# A nanobody against a MADS-box domain protein

The starting design was a 116-residue nanobody whose three binding loops (CDRs) and neighbouring framework lay across the strands and a helix of its target, a MADS-box domain-containing protein from flowering plants (Mesangiospermae). Every structure and every verdict on binding here came from prediction, not measurement.

Target sequence: MGRGKIAIERIDNTTNRQVTFSKRRGGLMKKARELAILCDADLALIVFSSTGRLYDFTSSSGMEAILERYQENPEL

Starting nanobody: EVQLVESGGGLVQPGRSLTLSCAASGFISIFSILGWYRQAPGKQRELVAAIVARITLYADSVKGRFTISRDNAKNSIYLQMNSLRPEDTALYYCAAFRFSTRTWYWGQGTQVTVSS

Predicted starting complex, target first:
């Protein structure tokens, strides 16, 4: 949760949206890394920005291994 | 190195359909992300649709109208574009990403023009 209490809704101003995306994406990546290390979790995170720029994180297993496991378990 | 070549673009009237094809010179199964991007004159390139594993993703502006698919046996990626609008006018690029090398592969693009 960010500082201040904002409603969770689409941000209309393009500049404010880009700044918020960068900040929140950074925080999300940090939490993902911490979860993988602290809890020995195996995880992958893939984020496309609104313009399609790719950001990603994986635990030590690597992206291809995690995606292959996901592909083999269609009920997940 | 894998080459991507798009085809199927053209001039069409609003409301019509087009199918874009992207032929790869090698196996597309090595790519973790397959996708279509587009760039209209004077605008930034934007993601239209992507396949990641068995998940398909779409830009909000095309959801419900466009469908991305793949055929690994033909080393091909497709974009079915229905209910085309003038704002879909753009140069459309086939794209693929390989996580192991962190490399994007891009086609040269195929022009789609939607105009009466």
């Amino acid at each position: 949760m960010g500082r201040g209490k904002i409603a969770i809704e689409r941000i209309d101003n393009t500049t404010n949206r880009q700044v918020t995306f960068s900040k929140r994406r950074g925080g999300l990546m940090k939490k993902a890394r911490e979860l993988a290390i602290l809890c020995d979790a195996d995880l992958a995170l893939i984020v496309f920005s609104s313009t399609g720029r790719l950001y990603d994180f994986t635990s030590s297993s690597g992206m291809e291994a995690i995606l292959e496991r996901y592909q083999e378990n269609p009920e997940l | 190195e894998v080459q991507l070549v798009e085809s199927g673009g053209g001039l069409v009237q609003p409301g019509r359909s087009l199918t874009l094809s992207c032929a790869a010179s090698g196996f597309i199964s090595i790519f973790s992300i397959l996708g279509w991007y587009r760039q209209a004159p004077g605008k930034q390139r934007e993601l239209v649709a992507a396949i990641v594993a068995r998940i398909t993703l779409y830009a909000d502006s095309v959801k419900g109208r466009f469908t991305i698919s793949r055929d690994n046996a033909k080393n091909s990626i497709y974009l079915q574009m229905n209910s085309l609008r003038p704002e879909d006018t753009a140069l459309y690029y086939c794209a693929a990403f390989r996580f192991s090398t962190r490399t994007w592969y891009w086609g040269q693009g195929t022009q789609v023009t939607v105009s009466s």

Residues are numbered sequentially along each chain, without an antibody numbering scheme. The binder's Ile33, Leu47, Leu57, Phe97 and Trp104 together covered the target's strand residues Phe48 and Leu54, while binder Tyr37 hydrogen-bonded to the backbone of target Gly52. CDR2 met the helix at Leu67, Tyr70 and Gln71. From CDR3, Phe99 reached both strands and helix, and Arg102 formed a salt bridge with target Asp56.

Each step mutated the incumbent, the best design so far, and mutations were carried forward only if they improved on it.

## The loops facing the target helix

Step 1 combined A53S with F99D and gave a large predicted loss. The binder's Phe99 had rested against target Ile46, Leu54, Asp56, Met63 and Leu67, whereas its Ala53 only grazed the helix. No reliable pose emerged for the mutant, but a carboxylate would probably be a poor fit among hydrophobic side chains and beside another aspartate.

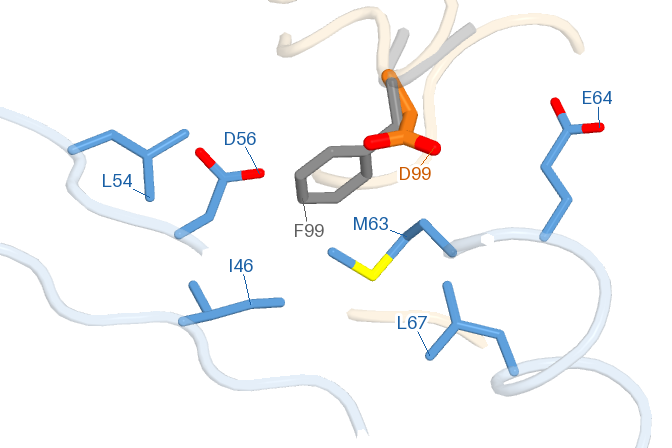
F99D is shown near target Ile46, Leu54, Asp56, Met63 and Leu67, with the old side chain gray, the new one orange and target residues blue. Throughout, dashed lines are the polar contacts of just the one model drawn; a bond that most other predictions lack is treated as absent in the text.

In step 2, S32D and A53P sharply reduced predicted binding. Both original residues had made only glancing contact with the helix, and the mutant could not be placed with confidence. Aspartate may have been repelled by target Glu64, or proline may have distorted the CDR2 backbone.

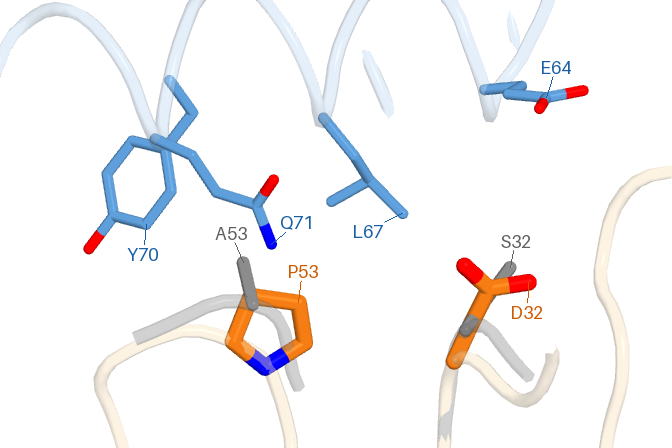
A53P and S32D are shown with target Glu64, Leu67, Tyr70 and Gln71.

Step 3, I55E with S100L, left predicted binding about the same. The new Glu55 still lay against target Tyr70 and added a hydrogen bond to it, while binder position 100 lost its backbone hydrogen bond to target Glu64. Elsewhere, the binder's Phe31 settled onto the helix as some contacts around the strands disappeared, so the changes may have cancelled.

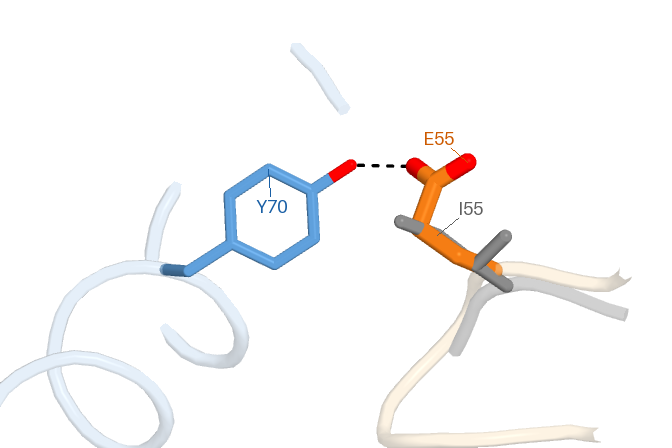
I55E is shown beside target Tyr70.

With S32F and R54L, step 4 produced no appreciable predicted change. The binder's Arg54 had hydrogen-bonded to the backbone of target Tyr70, Asn73 and Pro74, around the end of the helix, and neither new side chain kept a stable contact. Fresh packing of binder Ile30 and Phe31 against the helix may have compensated. Even a well-connected residue could be replaced in this setting.

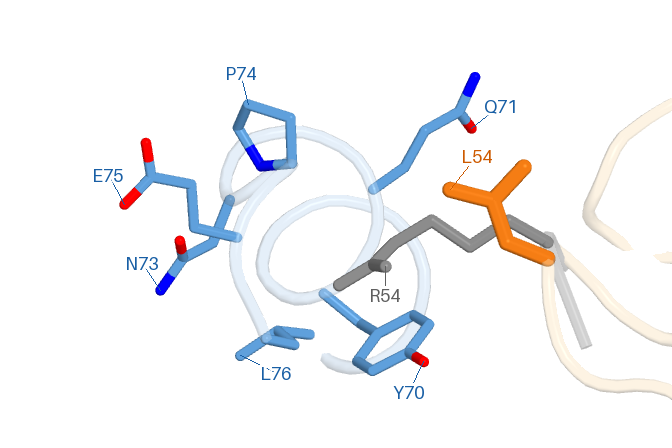
R54L is shown with target Tyr70, Gln71, Asn73 and Pro74.

Step 5 paired S32A with F99L, and predicted binding fell steeply. There was no trustworthy pose to inspect. Since the binder's Ser32 had hardly met the target, the likelier cause was losing Phe99: leucine is hydrophobic too, but lacks the broad ring that had spanned strands and helix.

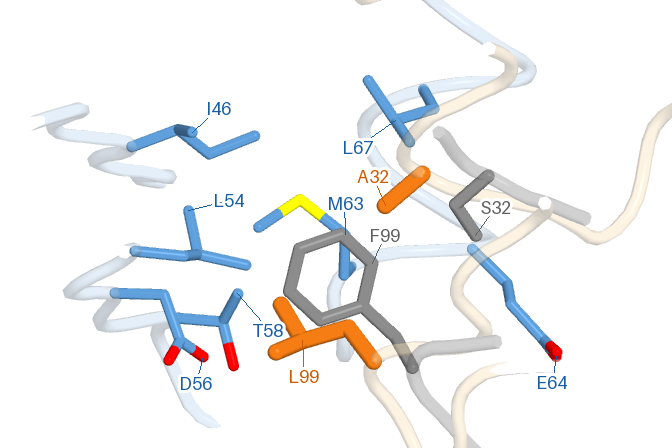
F99L and S32A are shown with target Ile46, Leu54, Asp56, Met63, Glu64 and Leu67.

## CDR2 between helix and strands

A53L and L57M, in step 6, brought a large predicted loss. The new Leu53 pressed against target Leu67, Tyr70 and Gln71, and the methionine kept the contact with target Phe48. However, binder Arg54 lost hydrogen bonds to target Gln71 and Pro74, and binder Ile55 came away from target Tyr70. The larger residue at 53 may have gained its packing by displacing its neighbours.

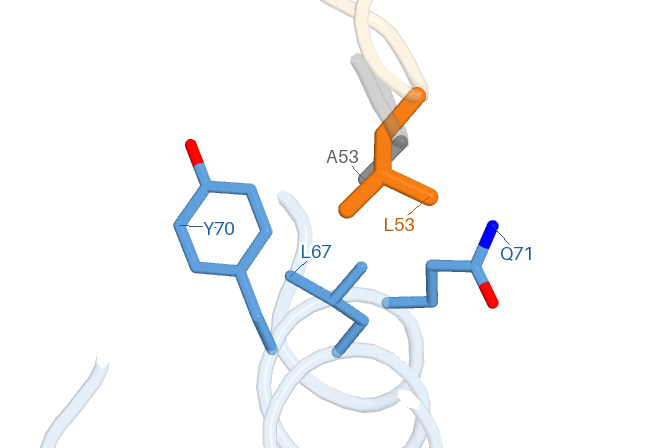
A53L is shown with target Leu67, Tyr70 and Gln71.

Step 7 introduced V52T and A53G, which reduced predicted binding. Binder position 52 traded packing against target Leu67 for a backbone hydrogen bond to Gln71, and the binder's Arg54 lost its hold on target Tyr70. A less hydrophobic side chain and a more flexible loop could both have contributed.

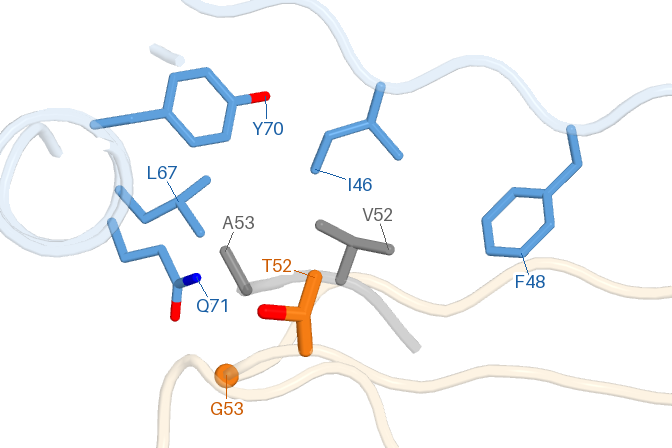
V52T and A53G are shown with target Ile46, Phe48, Leu67, Tyr70 and Gln71.

For step 8, L57E with F99L, the result was a heavy predicted loss. No dependable pose was found, as with the earlier F99L mutant. That repetition pointed toward the missing ring, although charging a position that had rested on target Phe48 may also have hurt.

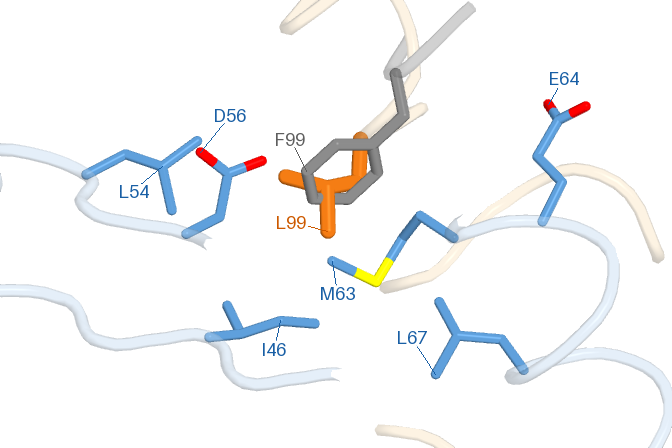
F99L is shown among target Ile46, Leu54, Asp56, Met63 and Leu67.

Step 9 joined S32F to R54T, and predicted binding was essentially unchanged. The new Thr54 hydrogen-bonded to target Tyr70 in place of arginine's wider network, while the phenylalanine again found no lasting partner. As in step 4, binder Ile30 and Phe31 gained helix contacts that may have made up the difference.

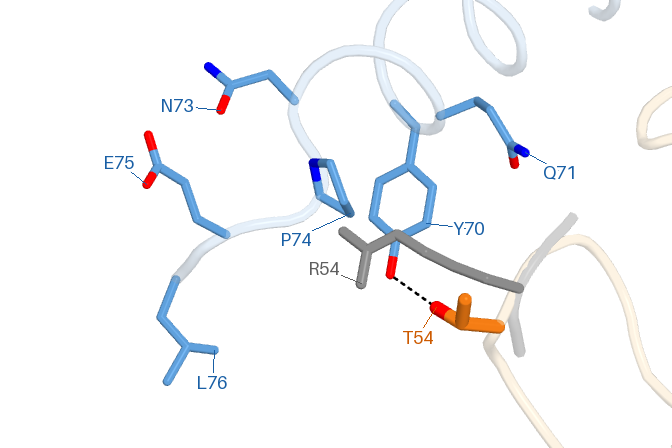
R54T is shown with target Tyr70, Gln71, Asn73 and Pro74.

In step 10, V52M and L57Q gave a predicted loss. Methionine reached target Ile46 as well as Leu67, and glutamine stayed against target Phe48. Yet binder Arg54 lost contacts with target Tyr70 and Gln71, suggesting a shifted CDR2, and a polar amide may have suited the phenyl ring less well than leucine had. The starting design remained the incumbent.

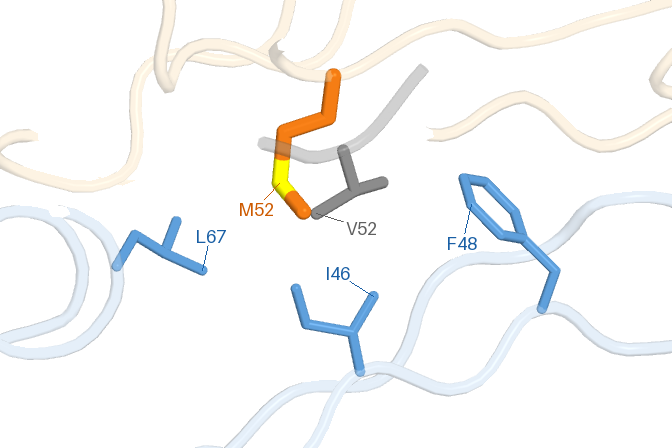
V52M is shown with target Ile46, Phe48 and Leu67.

## CDR1 and CDR2 along the helix

Step 11 combined F31L with I55L and improved predicted binding. The binder's Phe31 had lacked a stable contact in the incumbent, but Leu31 nestled against target Glu64, Leu67 and Glu68. Leucine plausibly suited this surface, where the carbon stems of the glutamates flanked another leucine. Binder Leu55 preserved the contact with target Tyr70, and binder Ala50 and Ala53 gained packing, though framework Leu47 lost its contacts with target Thr51 and Gly52. Neither mutation was tested alone, and both passed into the new incumbent.

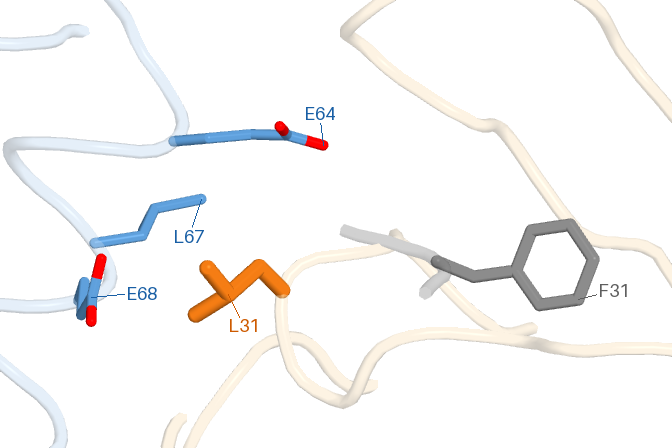
F31L is shown with target Glu64, Leu67 and Glu68, with the old binder laid onto the new pose.

A53V and F97Y followed in step 12, with little predicted effect. Valine extended the packing from target Gln71 to Leu67 and Tyr70, and tyrosine stayed on target Leu54 while hydrogen-bonding to Asp56. The backbone of binder Arg54 lost its bond to target Gln71, but the contacts did not clearly explain why the additions brought no benefit.

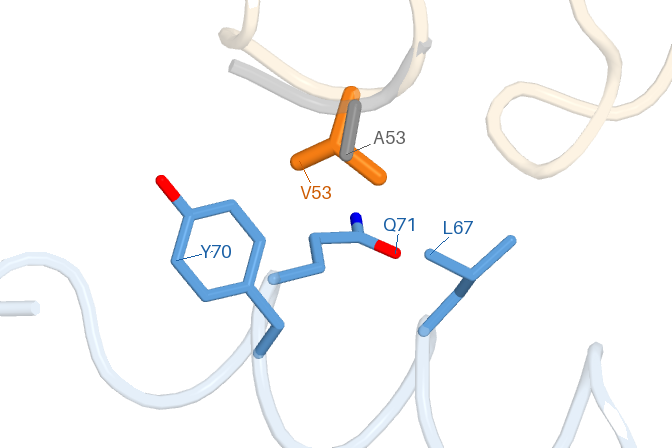
A53V is shown with target Leu67, Tyr70 and Gln71.

Step 13, I30N with L55F, reduced predicted binding. Asparagine only brushed target Gln71, where isoleucine had packed, and phenylalanine met target Tyr70 as leucine had. Binder Arg54 again lost its backbone bond to Gln71 on the helix. Either looser CDR1 packing or extra bulk in CDR2 could have been responsible.

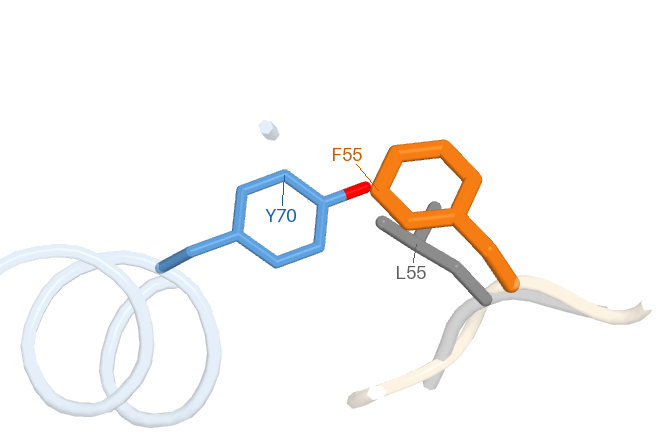
L55F is shown beside target Tyr70.

In step 14, A53T and L57W yielded a predicted gain. Threonine touched target Leu67 as well as Gln71, and tryptophan spread from target Phe48 onto Ile46. Binder Arg54 now bonded to the backbone of target Gln71, replacing the bond from its own backbone. A compact branched residue at the helix and a broad ring on the hydrophobic strand probably filled the space better, though their contributions could not be separated. Both joined the incumbent.

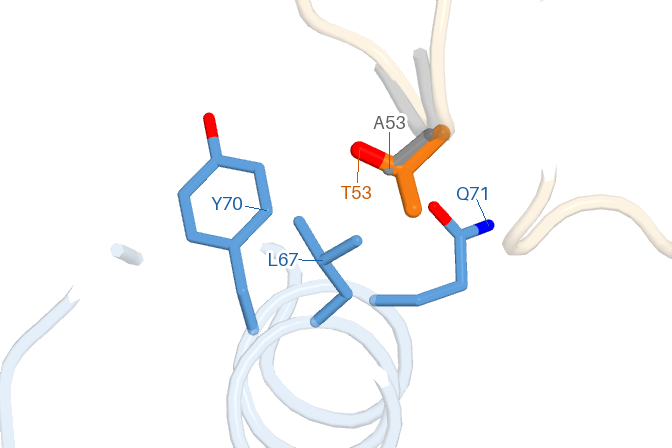
A53T is shown with target Leu67, Tyr70 and Gln71.

Step 15 brought I30T and T53V, and predicted binding held roughly level. The new Thr30 hydrogen-bonded to target Gln71, while binder Arg54 lost its bond to that residue's backbone. Valine kept contact with target Gln71 and exchanged Leu67 for Tyr70. The hydroxyl at binder position 53 therefore seemed dispensable, at least in this pairing.

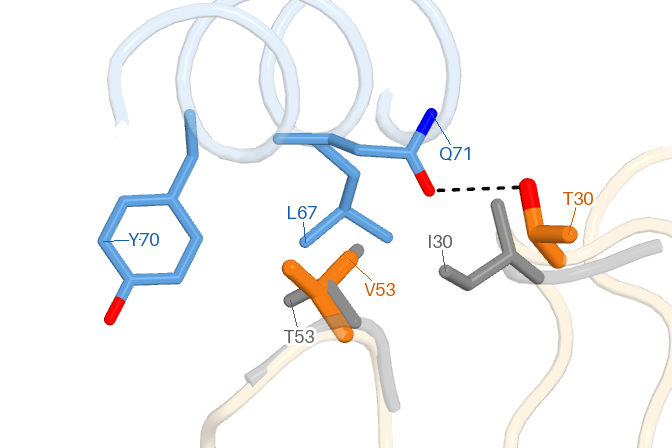
T53V and I30T are shown with target Leu67, Tyr70 and Gln71.

## The helix end and the patch around target Ile46

V52Y and R54T, in step 16, greatly reduced predicted binding. Tyrosine leaned on target Ile46 and Leu67, which valine had only skimmed, but threonine replaced none of arginine's contacts. Binder Thr53 and Phe99 also lost target Leu67, and binder Leu55 lost target Tyr70. Because R54T had been tolerated in step 9, albeit in another background, crowding by tyrosine seemed the likelier cause.

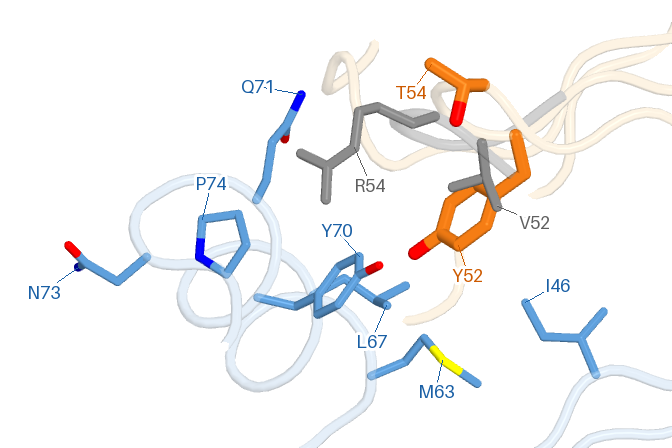
R54T and V52Y are shown with target Ile46, Leu67, Tyr70, Gln71, Asn73 and Pro74.

Step 17 paired R54W with F99Y, for a large predicted loss. Tryptophan lay across the end of the helix without arginine's hydrogen bonds. Tyrosine retained target Asp56 and Met63 but lost Ile46, Glu64 and Leu67, suggesting that even an added hydroxyl fitted this site poorly. Either mutation could have contributed.

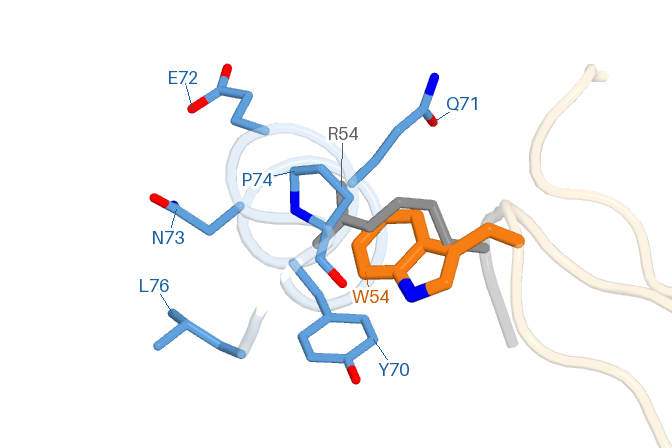
R54W is shown with target Tyr70, Gln71, Asn73 and Pro74.

## The interface as a whole

The best design was the incumbent from step 14, carrying F31L, A53T, I55L and L57W. Its interface was modelled with confidence, and its predicted binding was greatly improved over the start.

Final nanobody: EVQLVESGGGLVQPGRSLTLSCAASGFISILSILGWYRQAPGKQRELVAAIVTRLTWYADSVKGRFTISRDNAKNSIYLQMNSLRPEDTALYYCAAFRFSTRTWYWGQGTQVTVSS

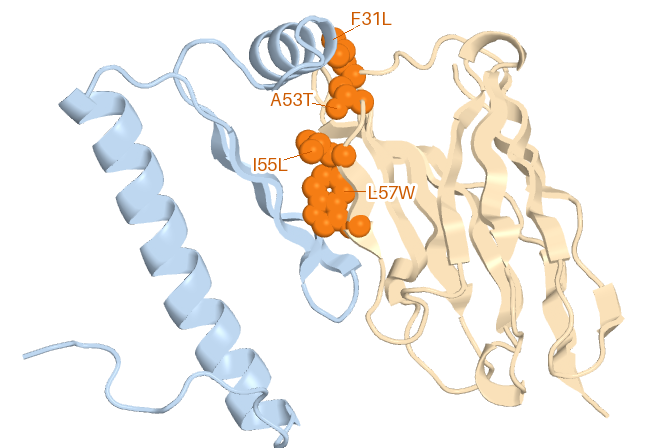
The final complex is shown with the target pale blue, the binder pale orange and the side chains that differ from the start as orange spheres.

The predictions favored a binder with a continuous hydrophobic surface over the target's strands and helix. Phenylalanine at binder position 99 was the clearest preference, since aspartate, leucine and tyrosine there all accompanied large predicted losses. Along the helix, the favored binder had leucines at 31 and 55 and a compact branched residue, threonine or valine, at 53. Over target Ile46 and Phe48 it had tryptophan at 57. Binder Ile33, Tyr37, Leu47, Ala50, Phe97, Arg102 and Trp104 completed the interface, although only Phe97 among them was varied. The binder's Arg54 offered hydrogen bonds to the backbone at the helix end, but was replaceable in designs where CDR1 gained contacts.

The predictions argued against replacing the binder's Val52, against proline, glycine or leucine at 53, and against glutamate or glutamine at 57, with the caution that every mutation came with a partner. Above all, they favored side chains that added packing while leaving their neighbours seated on the target.